User: Which surface does this minibinder cover on its target, a nitroreductase domain-containing protein?

Target: MADTETRADLRLTVHQFRRSNRRRVFPPVLHVGALTGPAVHWPLEDDSPAPDAGLRAEIASALLSRALLDHDRPAWWLTRVGVPEPHDLDLAWAPVLDRVSAEAGIEPRCIVVVTKAGWFEPLGDDRATWTRLRVRGTV

Starting binder: MEAEEVIEMLEAFNEDYSDYGLISLESLERILAYAEANFGVEARLYPESDGRARLDVWRKDERR

Computed backbone of the complex, before any changes:
């Protein structure tokens, strides 16, 4: 379960994502770093052949190593189109992110999928969705 | 993501290999091959005698 601070940050992450992605279709992207700040990004398979599980682990490890230079406890999040329910893409990546983080000896702030409707944990039960999303002090 | 952002990340991964030993050469090579196949980039990795590597990476349409 995400703690109160992480849930507040995730609400802002979804808000920022909605504002920056007004198109209905956009490629999936993996992110690691600060939910509302600097992060490392990597494009995910859309129409491309998917990487095998070993290559996913190598990519995730490289991304995490880069993020740990700037963050003690980064978050993982995957942005994509579609509904806030598990897709094959989420289930291909999320276990790898969890394992790579554990092997590196860190507990990430979260591993979540972010859609325009909200966020959810692909490996857990936590989620939040909004029909309207407002953040005080933002335009 | 645009090819320029992928190129920046590949250069960062080479730095992580060459300067910090944070990823293996084998991992870097596999990541480069995947990126060439999928993201409109070409890459050449030049291992050096000191265990570092130089990386040349570019958008496919810029070297032709």
């Amino acid at each position: 379960m995400a703690d109160t601070e992480t849930r507040a940050d995730l609400r802002l992450t979804v808000h920022q994502f909605r504002r920056s992605n007004r198109r209905r279709v956009f490629p999936p992207v993996l992110h690691v770093g600060a939910l509302t700040g600097p992060a490392v990004h990597w494009p995910l398979e859309d129409d491309s052949p998917a990487p095998d599980a070993g290559l996913r682990a190598e990519i995730a490890s490289a991304l995490l190593s880069r993020a740990l230079l700037d963050h003690d406890r980064p978050a993982w999040w995957l942005t994509r189109v579609g509904v806030p329910e598990p897709h094959d893409l989420d289930l291909a990546w999320a276990p790898v992110l969890d394992r790579v983080s554990a092997e590196a000896g860190i507990e990430p702030r979260c591993i979540v999928v972010v859609t325009k409707a909200g966020w959810f944990e692909p490996l857990g039960d936590d989620r939040a969705t909004w029909t309207r999303l407002r953040v005080r002090g933002t335009v | 993501m645009e090819a320029e952002e992928v190129i920046e990340m590949l250069e960062a991964f080479n730095e992580d290999y060459s300067d910090y030993g944070l990823i293996s050469l084998e991992s870097l090579e596999r990541i480069l091959a995947y990126a060439e196949a999928n993201f409109g980039v070409e890459a050449r990795l030049y291992p050096e005698s000191d265990g570092r590597a130089r990386l040349d990476v570019w958008r496919k349409d810029e070297r032709r």

Advisor: It covers a patch where strands meet a helix. The target's strands supply V29, V40, W42 and P43, and a loop adds S48 and P51. Its helix presents nonpolar L55, I59, A62 and L63, flanked by charged E58 and R66. The binder lays two helices across this surface.

All structures and binding outcomes here are computed, and none has been checked by experiment. Each round edits the best design so far, called the parent.

User: Tighter or looser binding after I31V?

Advisor: Far looser, the prediction says, so I31 stays. From the binder's second helix, it rests against target W42 and I59. Valine is only one carbon smaller, yet the variant has no reliably modelled binding position. That suggests a close nonpolar fit matters here.

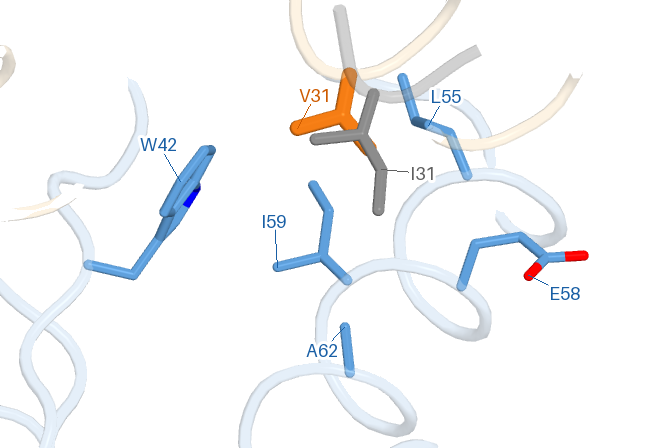
Binder edit I31V near target W42 and I59, with the old side chain gray, the new one orange and target residues blue. Each close-up shows one of several predicted models, with close polar atoms joined by dashes; the text goes by what most predictions agree on, which may be fewer bonds.

User: Rank N38A against the parent: which binds more strongly?

Advisor: The variant is predicted to be stronger and becomes the parent. Binder N38, late in the second helix, touches and hydrogen-bonds to target S48. Alanine has a backbone hydrogen bond to S48 instead. It also suits a helix better than asparagine does, which may explain the gain.

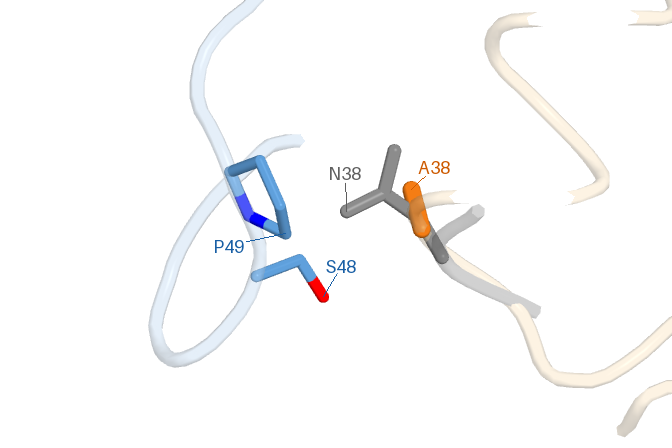
Binder edit N38A beside target S48 and P49.

User: What would you expect R30Q to do to binding, if anything?

Advisor: I would expect it to weaken binding, so the parent stands. R30, on the binder's second helix, forms salt bridges with target D52 and E58. Neutral glutamine only grazes target L55 and E58, and binder S27 stops packing against E58. Losing the charge pairing is the likely cost.

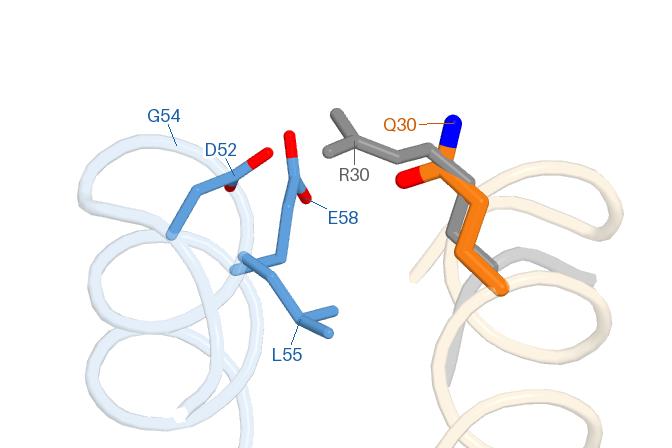
Binder edit R30Q with target D52, L55 and E58.

User: In short, what is the expected effect of E5M?

Advisor: Essentially none is expected, and the edit is not kept. E5, on the binder's first helix, has no lasting contact, whereas methionine reaches target V29, H41 and P43. Binder E2 and M9 also gain contacts, but binder M1 lets go of target H41, W42 and P43. The gains and losses may cancel.

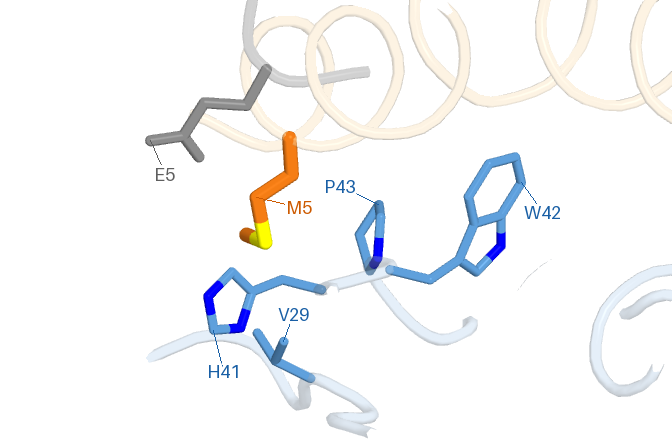
Binder edit E5M with target V29, H41, W42 and P43.

User: Would M1S strengthen the binder's grip?

Advisor: Yes, predicted binding strengthens, and M1S is carried forward. The binder's first residue lies against target H41, W42 and P43 as methionine, but makes no steady contact as serine. Binder E2 now meets target P43, while binder S27 loses its packing on target E58. These contacts do not readily explain the improvement.

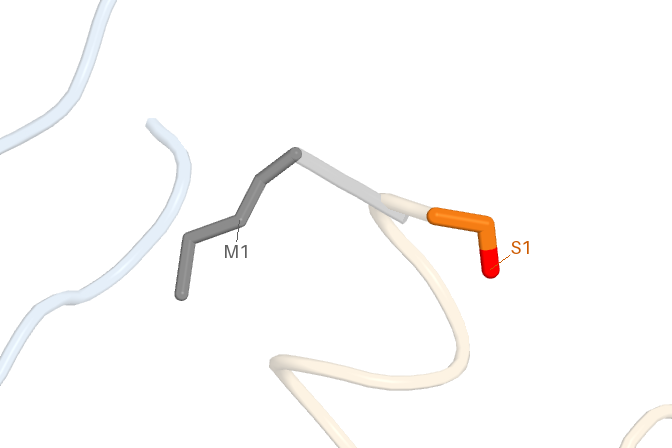
Binder edit M1S, with the old binder laid onto the new pose.

User: Is binding tighter or looser with Y34W?

Advisor: Much looser in the prediction, so tyrosine stays. Y34, on the binder's second helix, nestles among target W42, P51, L55 and I59 and hydrogen-bonds to the backbone of P49. With tryptophan, the binder cannot be placed with confidence. The larger ring probably fits poorly, and it lacks tyrosine's hydroxyl.

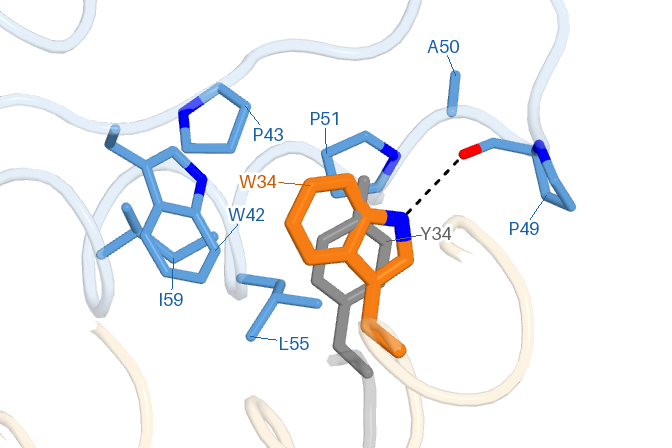
Binder edit Y34W among target W42, P49, P51, L55 and I59.

User: Which binds more strongly, D16N or the parent?

Advisor: Neither; they are predicted to be about equivalent, and the parent remains. D16, on the binder's first helix, forms a salt bridge with target R66. Asparagine hydrogen-bonds to that arginine and leans against it, which apparently makes up for the missing charge.

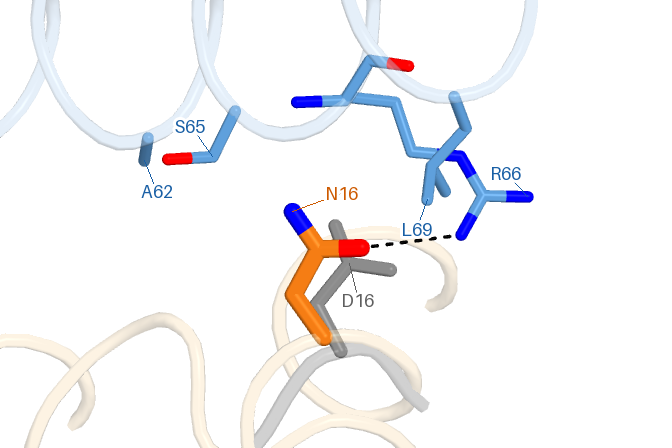
Binder edit D16N near target S65, R66 and L69.

User: What should A38G do to binding strength?

Advisor: It is expected to weaken it greatly, so alanine stays. Binder A38 just brushes target S48 and P49, and glycine brushes only S48. Elsewhere, binder Y34 loses its hydrogen bond to target P49, binder F39 trades target W42 for E45, and binder M9 leaves target L63. Flexible glycine may loosen the helix end that positions the nearby aromatic rings.

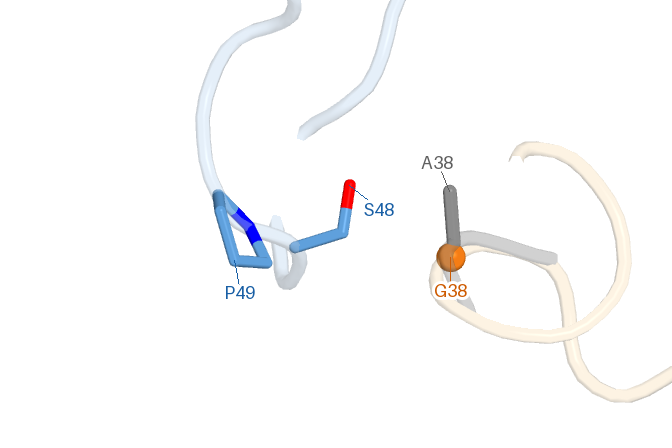
Binder edit A38G beside target S48 and P49.

User: Briefly, what effect is expected from S27L?

Advisor: It is expected to diminish binding sharply and is dropped. S27, on the binder's second helix, hydrogen-bonds to target E58 in this parent. Leucine touches E58 but offers its carboxylate no polar partner, a plausible penalty. Contacts also shift along the first helix, where binder V6 loses target W42 and binder M9 trades target V40 for H41 and P43.

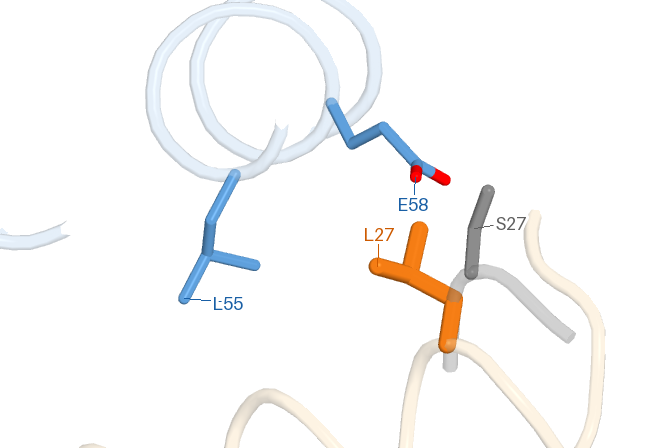
Binder edit S27L with target L55 and E58.

User: Would R30V strengthen the hold on the target?

Advisor: No, the modelled hold is far weaker, and arginine stays. Binder R30 forms a salt bridge with target E58, while valine merely skims target L55. Binder E15 also loses its bridge to target R66, and binder E2 comes near the like-charged target E45. As with glutamine, the position seems to miss a long, positive side chain.

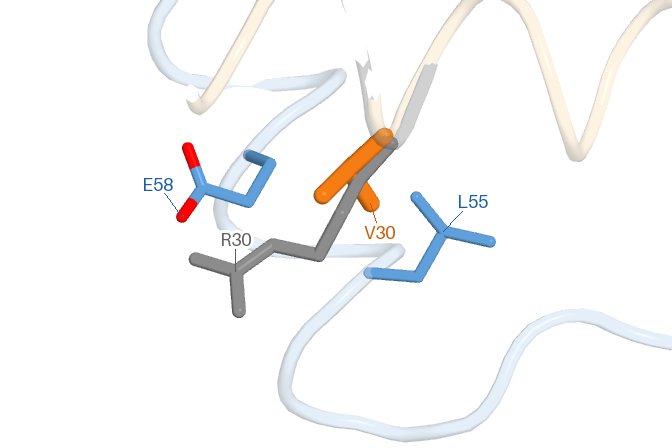
Binder edit R30V with target L55 and E58.

User: Tighter or looser after M9E?

Advisor: Far looser, as computed, so the parent is unchanged. M9, on the binder's first helix, sits against target V40, W42 and L63. Glutamate touches target H41 and W42 and forms a salt bridge with R66, but binder E2, V6 and A12 lose packing. The new bridge probably cannot repay the cost of putting a charge on a nonpolar patch.

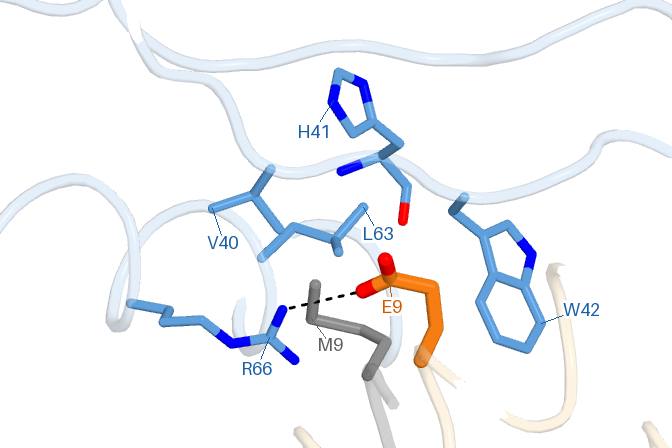
Binder edit M9E among target V40, H41, W42, L63 and R66.

User: How does F39I rank against the parent?

Advisor: The parent is predicted to bind much more strongly and is retained. F39, in the loop after the binder's second helix, covers target W42 and P43. Isoleucine keeps only W42, and binder A12 loses touch with target R66. A flat aromatic ring seems to span this surface better than a branched side chain.

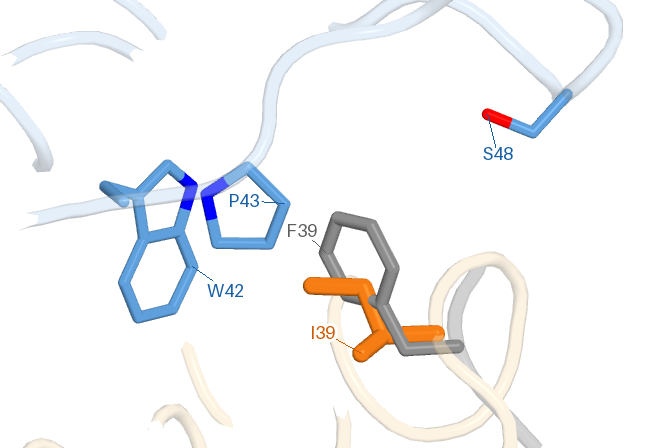
Binder edit F39I near target W42, P43 and S48.

User: What would you expect from S18N?

Advisor: Stronger binding, going by the prediction, and this variant becomes the parent. Position 18 is on the binder's first helix, and neither serine nor asparagine holds a contact with the target. The only contact change is that binder I23 leaves target A62, so the gain is unexplained.

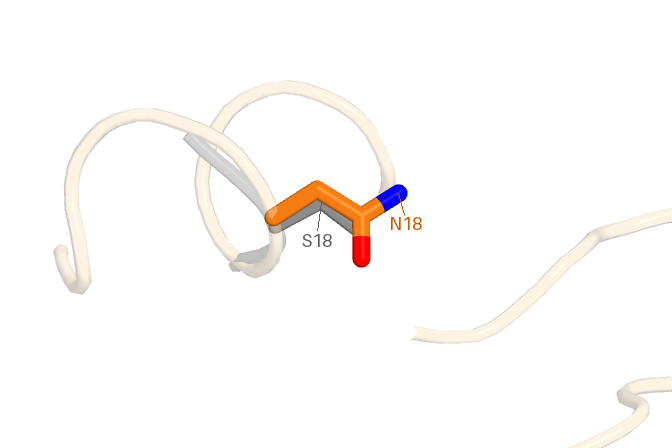
Close-up of binder edit S18N.

User: What is the short answer on R63E?

Advisor: It is expected to have no real effect and is not adopted. Binder position 63 lies in the loop at the chain's end, where neither arginine nor glutamate engages the target. That is presumably why reversing the charge matters so little.

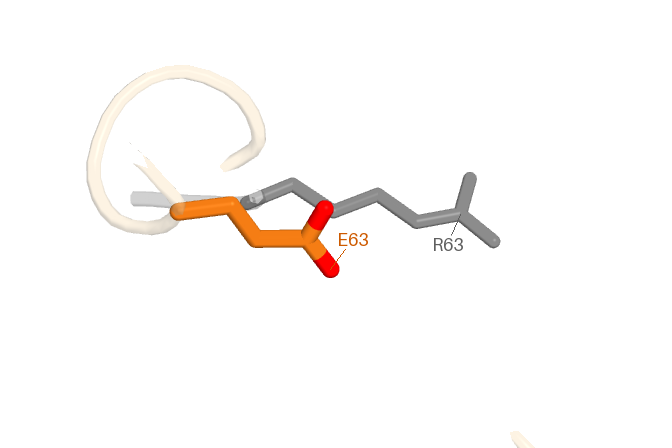
Close-up of binder edit R63E.

User: Would A38Q give a stronger grip?

Advisor: No, the predicted grip weakens, so A38 remains. Glutamine hydrogen-bonds to target S48, which alanine only brushes, but binder Y34 loses its bond to the backbone of target P49. Glycine costs that same bond. Alanine may do best here because it is both compact and favorable to a helix.

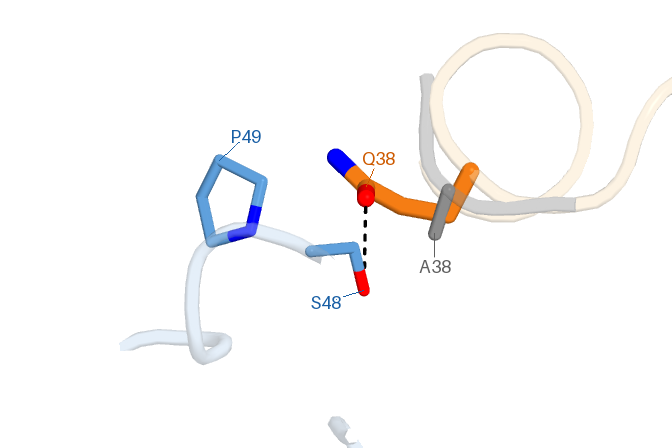
Binder edit A38Q beside target S48 and P49.

User: Tighter or looser with E5M on the present parent?

Advisor: Tighter, by prediction, and it is carried forward. Where binder E5 has no steady partner, methionine lies across target V29, H41, W42 and P43. Binder E2 gains target P27 and binder Y20 gains target L69, though binder M9 loses target L63.

In the earlier round, M5 gains this patch as binder M1 loses it. With serine at position 1 there is no such trade, which may explain the difference, although this parent also carries S18N.

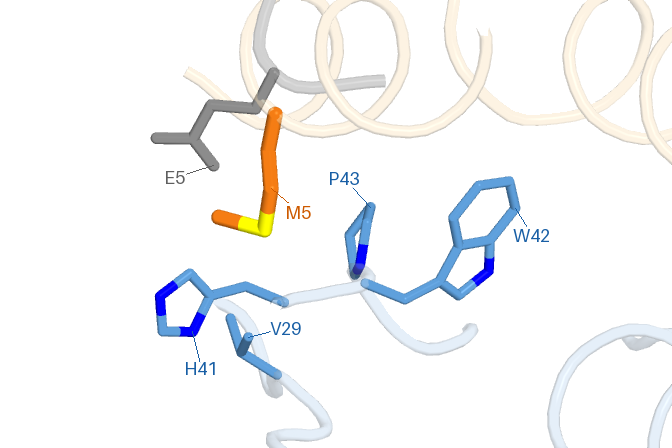
Binder edit E5M with target V29, H41, W42 and P43.

User: Rank D16E against the parent: which is stronger?

Advisor: Neither; their modelled binding is about equal, so D16 stays. The longer glutamate rests against target R66 without aspartate's salt bridge. Binder A12 loses its packing on that arginine too, and binder E15 its bridge. Together with D16N, this suggests that the exact pairing around target R66 is forgiving.

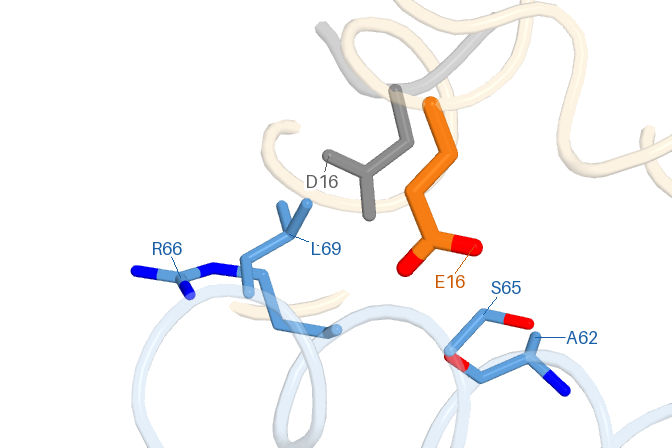
Binder edit D16E near target S65, R66 and L69.

User: Which design is best overall?

Advisor: The one carrying M1S/E5M/S18N/N38A. It is predicted to bind far better than the starting design, and its interface is modelled with confidence.

Final binder: SEAEMVIEMLEAFNEDYNDYGLISLESLERILAYAEAAFGVEARLYPESDGRARLDVWRKDERR

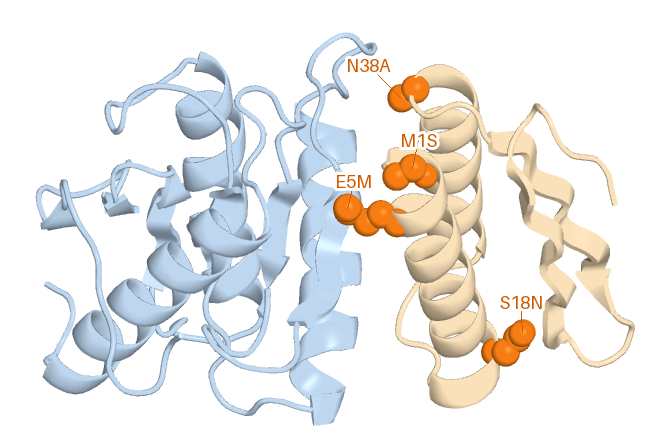
The final complex, with the target pale blue, the binder pale orange and the side chains of M1S/E5M/S18N/N38A as orange spheres.

User: What does this target want from a binder?

Advisor: The predictions favor closely fitted nonpolar cover over target W42 and its neighbors. The binder's first helix supplies M5, V6, M9, L10 and F13, although V6, L10 and F13 are never edited, so their importance is inferred from contacts alone. Methionine at position 5 helps in the parent that already carries M1S and S18N.

Further along the binder, they favor isoleucine at 31 against target W42 and I59, tyrosine at 34 to pack and reach the backbone of target P49, and phenylalanine at 39 over target W42 and P43. Small, helix-forming alanine does best at 38.

At the polar edges, target E58 is best served by a small hydrogen-bonding residue at binder position 27 and arginine at 30. Target R66 pairs with binder E15 and D16, though position 16 accepts asparagine or glutamate. Serine at 1 and asparagine at 18 are favored for reasons the contacts leave unclear.

The predictions argue against a charge at binder position 9, leucine at 27, losing the positive charge at 30, shrinking 31, enlarging 34, glycine or a longer polar side chain at 38, and removing the ring at 39. As M9E and A38Q suggest, a new salt bridge or hydrogen bond is a poor trade when it disturbs the fit around it.